Designing a minibinder against an FMN reductase-like protein

The target was an NADPH-dependent FMN reductase-like domain-containing protein from Eubacteriales, possibly just one domain of it.

Target sequence: MALCVVLIVMPMSKPEQVLVLFGSPNKKGYTHILTSLYLEQLQNKLHNQMEIEYIYAYEKKYLPCLGCEKCDTTGVCIWNQKDQYDQLLEKIQQADTVVLASPVYFSGFPAPLKALIDRAQQKYAVKFKNGKGVNQKLRRGVLISTCGADTTKFFPMLQLAAGMFFDCLDIGIAETLFASNTDDPGNIKISDMEQKARDVK

Starting minibinder: GDDDEEDDATFERHYRAHMERLRAELASLKARRAAVGDGEEAELLLLQEAVVRPHLEIKKDYRRLYREARRRRRQQ

Predicted complex (target, then binder):
Amino acid sequence: MALCVVLIVMPMSKPEQVLVLFGSPNKKGYTHILTSLYLEQLQNKLHNQMEIEYIYAYEKKYLPCLGCEKCDTTGVCIWNQKDQYDQLLEKIQQADTVVLASPVYFSGFPAPLKALIDRAQQKYAVKFKNGKGVNQKLRRGVLISTCGADTTKFFPMLQLAAGMFFDCLDIGIAETLFASNTDDPGNIKISDMEQKARDVK
Amino acid sequence: GDDDEEDDATFERHYRAHMERLRAELASLKARRAAVGDGEEAELLLLQEAVVRPHLEIKKDYRRLYREARRRRRQQ
Repeated sequence: MALCVVLIVMPMSKPEQVLVLFGSPNKKGYTHILTSLYLEQLQNKLHNQMEIEYIYAYEKKYLPCLGCEKCDTTGVCIWNQKDQYDQLLEKIQQADTVVLASPVYFSGFPAPLKALIDRAQQKYAVKFKNGKGVNQKLRRGVLISTCGADTTKFFPMLQLAAGMFFDCLDIGIAETLFASNTDDPGNIKISDMEQKARDVK
Repeated sequence: GDDDEEDDATFERHYRAHMERLRAELASLKARRAAVGDGEEAELLLLQEAVVRPHLEIKKDYRRLYREARRRRRQQ
């Protein structure tokens, strides 16, 4: 009996594209450590089918929204090519998961990351003022945030702002991960990841 | 693009998925707060509920704004 060996070519799954919008000035701080731990867990669940890119807000220094309203008619911010925010928008468009990773600064995001966030006003205008710009891919938003103090009371404020930012980009906030008391490394408190576990499919 | 029927269907599908997630989160927060009773943990859970509720309302507003914007485009 001749055994016919059928070579089955399995379709290669596309790697998940993960974009991290990183808001800490400290690349060696706990915001980066917590983000790395989250991505390691995600990578394990995805069987290493994941590609990661970091955008460092303190290095990019995106210009702030001027409230000029020109994007209401043009669909584009006047600053996009000056600071390459258009390249960021292309990366966001292609990402499967977008992570906002940030310390808490005064119940909010640090200024360079907040400037990045505010520039999404042009996407708000395209989508909700002009009825355009729907991305066909259902995508996931993740908020990772750290607080030096022993309190969790500031995280909900960042959570709402992140949710609205993601809404403008056709992204649904899917997971939140918080770490408090990071000024005392022996007693860091991390939100229960199992309780906030994501369904990665 | 300007493929109205496909874009409308995609938006509604994503809206339903995102709303389902937020409603589930709100229900989970309420159940956890009820289980904890009083104290600092209950107060923190209440603050989280206070964020999810306005986010749900904002998404409803966004859906209305999108549908109105689509209607205006079709009339042009």

All structures and binding effects here were computed rather than measured.

The first step mutated the binder's Ile58 to Phe and Tyr66 to Phe, which hurt predicted binding. Position 58 still rested on the target's Met164, and Phe66 kept the tyrosine's partners, Lys127, Phe128, Gly131 and Val134. With the contacts unchanged, the cause was unclear.

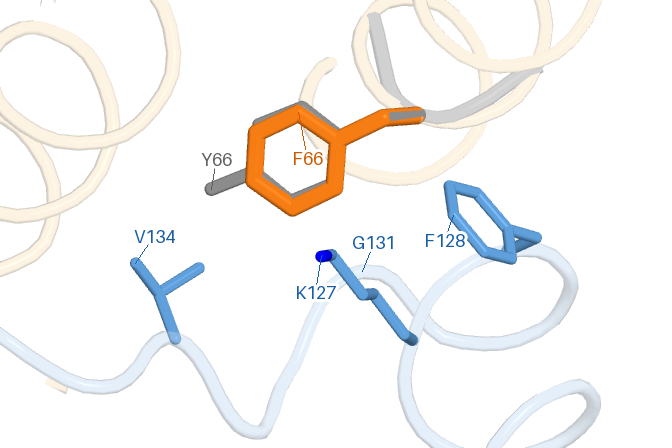
Tyr66 to Phe beside the target's Lys127, Phe128, Gly131 and Val134, with the old side chain gray, the new one orange and target residues blue. Each close-up shows one of several predicted models, with close polar atoms joined by dashes; the text follows the consensus of the predictions, so the two can differ.

With Asp3 to Glu and Arg70 to Gln, predicted affinity came out far behind the running best, still the starting design. The variant had no reliable placement on the target. Asp3 had made no lasting contact, whereas Arg70 had hydrogen-bonded to the backbone of the target's Gly131, making its replacement the likelier culprit.

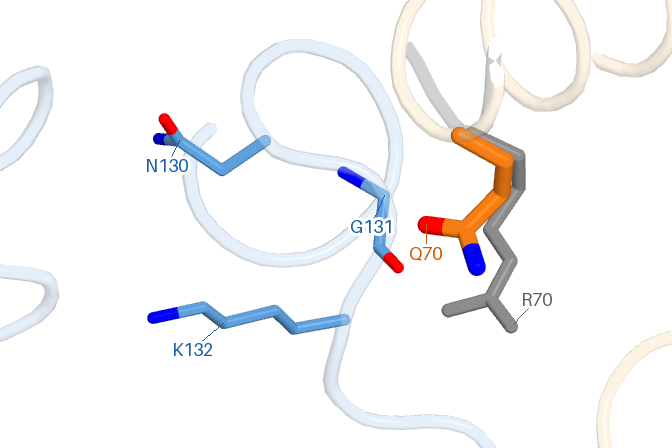
Arg70 to Gln, overlaid on the earlier pose, near the target's Asn130, Gly131 and Lys132.

After Glu25 to Ile, Tyr62 to Trp and Tyr66 to Phe, the binder was predicted to bind much more loosely. Again no trustworthy pose emerged. Glu25 had only grazed the target's Lys196, but Tyr62 had sat against Tyr124, Phe128 and Asp167, where tryptophan's larger double ring may not have fitted.

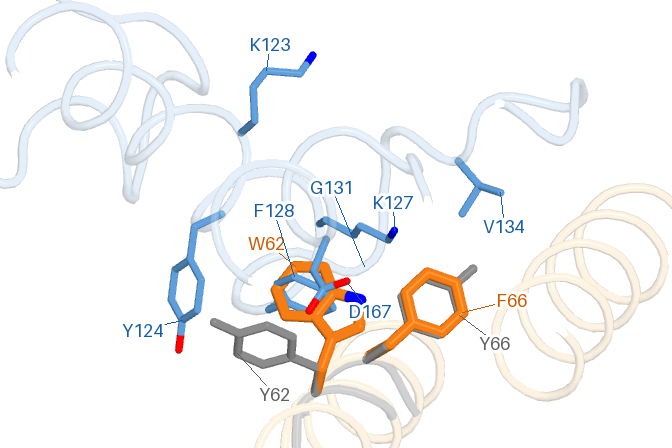
Tyr62 to Trp and Tyr66 to Phe, overlaid on the earlier pose, with the target's Tyr124, Lys127, Phe128 and Asp167.

The next step combined Arg21 to Gln, Pro54 to Leu and Arg70 to Gln, and hurt predicted binding badly. The variant's position on the target was uncertain. Arg21 had leaned on the target's Ala174, while Pro54 had no consistent partner. Replacing Arg70 was a shared feature of two large losses, though neither isolated it.

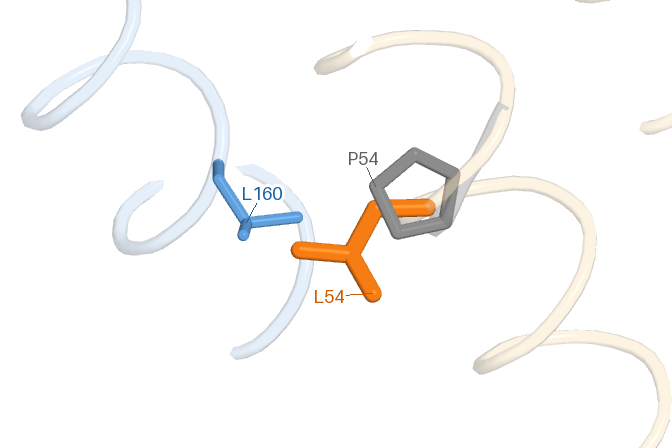
Pro54 to Leu, overlaid on the earlier pose, near the target's Leu160.

The variant with Val52 to Leu and Leu65 to Val came out behind in computed affinity. Position 52 merely brushed the target's Gln159 either way. Leu65 had lightly touched Tyr124 and Phe128, and the valine settled against Phe128 alone. Valine's branching near the backbone suits helices poorly, which may have contributed.

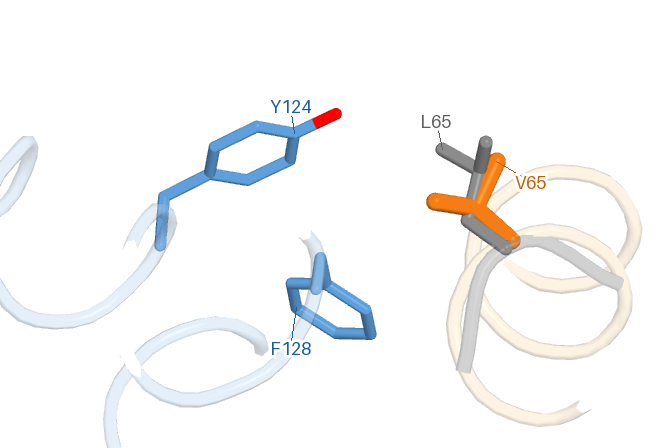
Leu65 to Val beside the target's Tyr124 and Phe128.

Following Thr10 to Gln and His14 to Ala, the binder was expected to hold on more loosely. Thr10 had touched the target's Val134 and hydrogen-bonded to Gln136; the glutamine shifted toward Asn135 and bonded to the Gln136 backbone. Alanine scarcely reached the target's Leu138, which His14 had covered, and the binder's Asp7 lost its bond to Gln136. Exposing that hydrophobic leucine was a plausible cost.

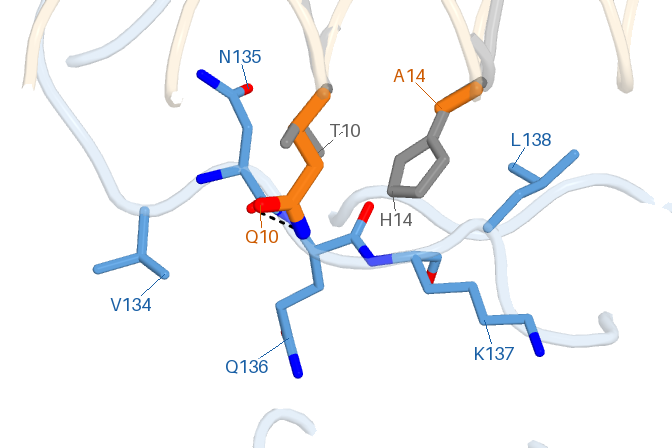
Thr10 to Gln and His14 to Ala along the target's Val134 to Leu138.

Binding was evaluated for Phe11 to Met with Arg21 to Lys, and the prediction worsened. Methionine added the target's Phe128 to the existing Lys127 contact, and lysine stayed on Ala174. The binder's His14 gained a hydrogen bond to the Leu138 backbone, but His18 lost one to Gly172. That exchange, or giving up a rigid aromatic ring, may have outweighed the gains.

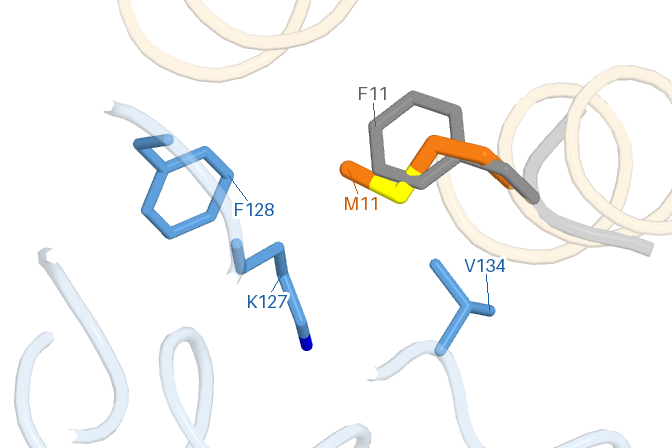
Phe11 to Met with the target's Lys127, Phe128 and Val134.

Ala17 to Glu, Glu25 to Asn and Leu47 to Ile together fell behind the running best in predicted affinity. Positions 17 and 25 remained marginal contacts, while position 47 moved from the target's Lys153 to Pro156. A charged glutamate beside the target's greasy Leu138 may have been a poor match.

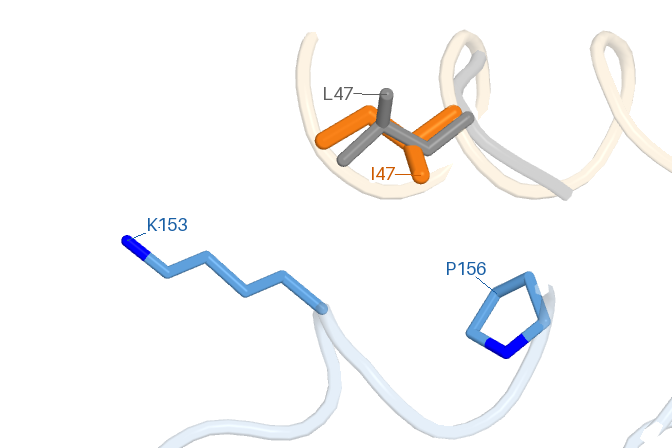
Leu47 to Ile near the target's Lys153 and Pro156.

After Thr10 to Ala and Arg21 to Gln, the binder was predicted to bind tighter. Alanine gave up the threonine's hydrogen bond but stayed against the target's Gln136, and Gln21 left Ala174 to skim Gly172 and Ile173. Meanwhile the binder's Phe11 gained Phe128 and Val134, and Arg13 bonded to the Gln136 backbone. Smaller side chains perhaps let the first helix sit more snugly. Both mutations entered the running best.

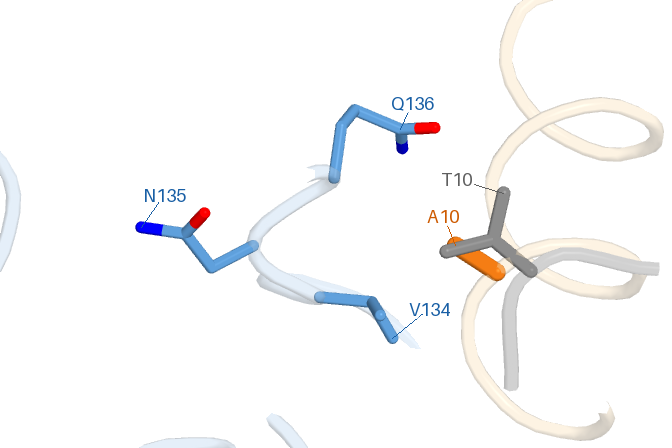
Thr10 to Ala beside the target's Val134, Asn135 and Gln136.

Reverting Gln21 to Arg, along with Val51 to Glu and Arg72 to His, sharply hurt predicted binding. No dependable pose remained. Val51 had nestled against the target's Pro156 and Leu160, a nonpolar patch where burying a charge would be expensive. The mutations also removed Arg72, which had bonded to the target's Lys129 backbone, so the blame could be shared.

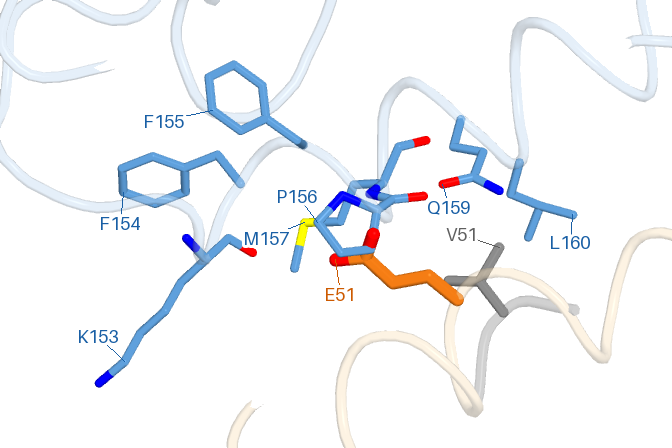
Val51 to Glu, overlaid on the earlier pose, near the target's Pro156, Gln159 and Leu160.

The variant carrying Ile58 to Phe and Leu65 to Gln trailed the running best in modelled affinity. Phe58 added the target's Leu160 to its Met164 contact, and Gln65 replaced a glancing touch with a hydrogen bond to Tyr124. The binder's Ala17 slipped off Leu138, but His18 picked it up, so the contacts offered little explanation.

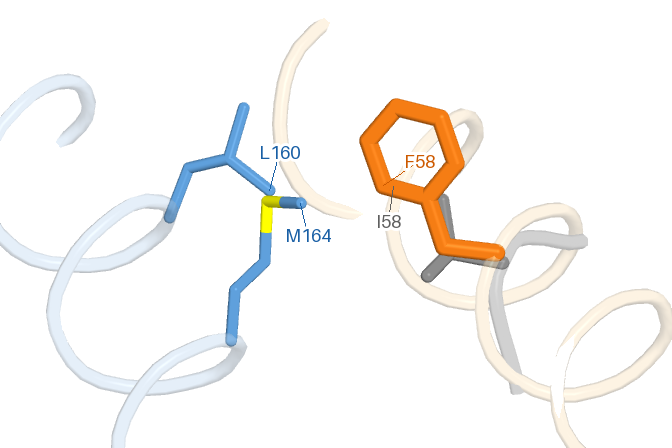
Ile58 to Phe against the target's Leu160 and Met164.

With Glu25 to Arg and Arg70 to Leu, the binder was expected to bind far more weakly. It could not be placed with confidence. In the running best, Glu25 had hydrogen-bonded to the target's Gln159 and Arg70 had lain against Gly131. Reversing the first charge, near the target's Lys196, or removing the second could have been responsible.

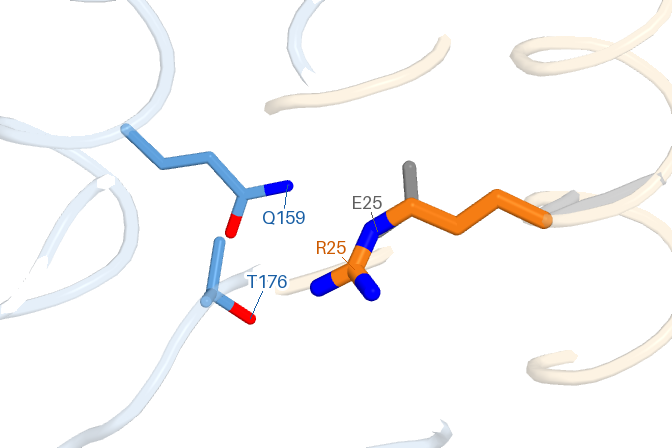
Glu25 to Arg, overlaid on the earlier pose, near the target's Gln159 and Thr176.

Binding was next evaluated for Ile58 to Phe with Tyr62 to Gly, which helped in the prediction. Gly62 retained only a faint touch on the target's Phe128, while Phe58 spread from Met164 onto Tyr124 and Asp167, two of Tyr62's former partners. Phe58 had appeared in two losing variants with Tyr62 still present, one helical turn away. Removing that neighbor apparently freed room for the new ring. The pair was carried forward.

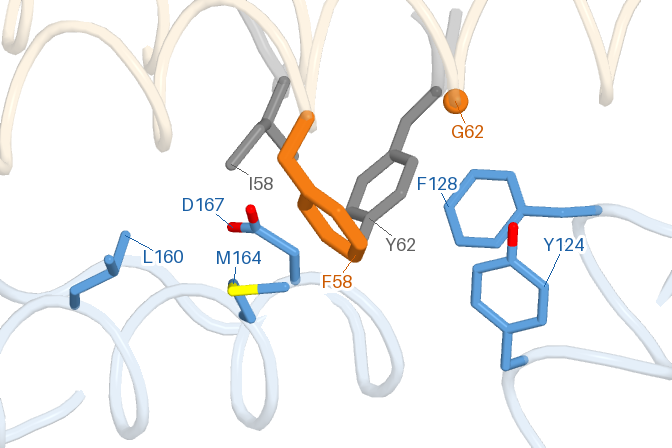
Ile58 to Phe and Tyr62 to Gly with the target's Tyr124, Phe128, Leu160, Met164 and Asp167.

Set against this new running best, Tyr66 to Phe with Arg70 to Gln came out far behind in predicted affinity. Both positions kept their contacts, including the hydrogen bond to the target's Gly131 backbone, so losing that bond could not be the reason. Farther away, the binder's Arg13 and Gln21 lost backbone bonds to Gln136 and Ile173. Arginine's charge or length might have mattered, but the local contacts left this unresolved.

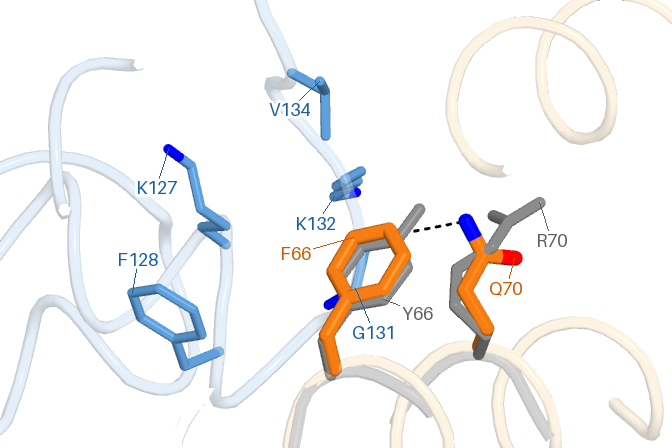
Tyr66 to Phe and Arg70 to Gln near the target's Lys127, Gly131, Lys132 and Val134.

After Ala17 to Val, Pro54 to Ala and Leu65 to Gln, the binder's predicted grip tightened. Valine turned a slight touch on the target's Leu138 into proper packing. Alanine stayed on Leu160 while replacing a proline, which tends to disrupt helices. Gln65 kept leucine's Phe128 contact and added a hydrogen bond to Tyr124. It had made that bond in a losing variant too, so no single mutation could claim the gain. All three were kept.

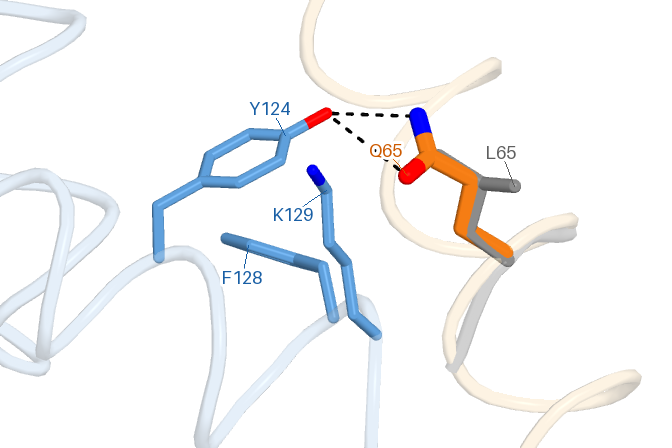
Leu65 to Gln beside the target's Tyr124, Phe128 and Lys129.

That variant was the best overall, with a confidently modelled interface and far better predicted binding than the start. It carried Ala10, Val17, Gln21, Ala54, Phe58, Gly62 and Gln65.

Final minibinder: GDDDEEDDAAFERHYRVHMEQLRAELASLKARRAAVGDGEEAELLLLQEAVVRAHLEFKKDGRRQYREARRRRRQQ

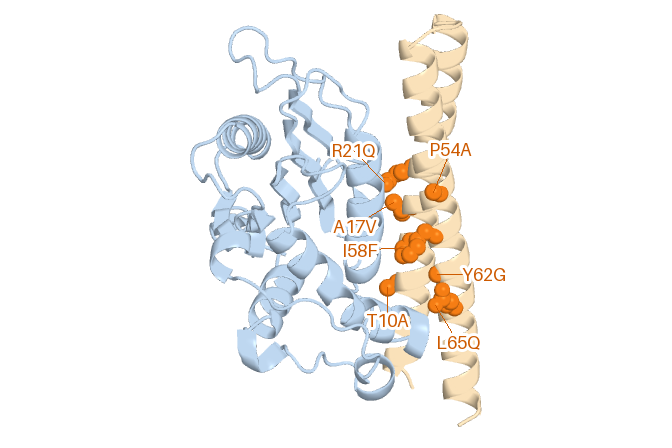
The whole final complex, with the target pale blue, the binder pale orange and side chains that differ from the start as orange spheres.

For this target, the predictions favored a nonpolar core on the binder's second helix: Val51 and Ala54 over the target's Pro156 and Leu160, and an aromatic Phe58 on Tyr124 and Met164, paired with a tiny residue at 62. Polar side chains bordered it, with the binder's His55 and Lys59 engaging the target's Asp167, Gln65 bonding to Tyr124, and Arg72 reaching the Lys129 backbone.

On the first helix, they favored a small Ala10 and an aromatic Phe11 beside the target's Phe128 to Gln136 stretch, with His14, Val17 and His18 covering the target's Leu138. The binder's Asp7 and Arg13 supplied hydrogen bonds to Gln136, while a neutral Gln21 and an acidic Glu25 met the target's Lys196.

The predictions disfavored variants with a charge at binder position 51, large rings at both 58 and 62, alanine at 14, or a replacement for Glu25, Tyr66 or Arg70. Each of those mutations came with others, so they are cautions rather than isolated effects.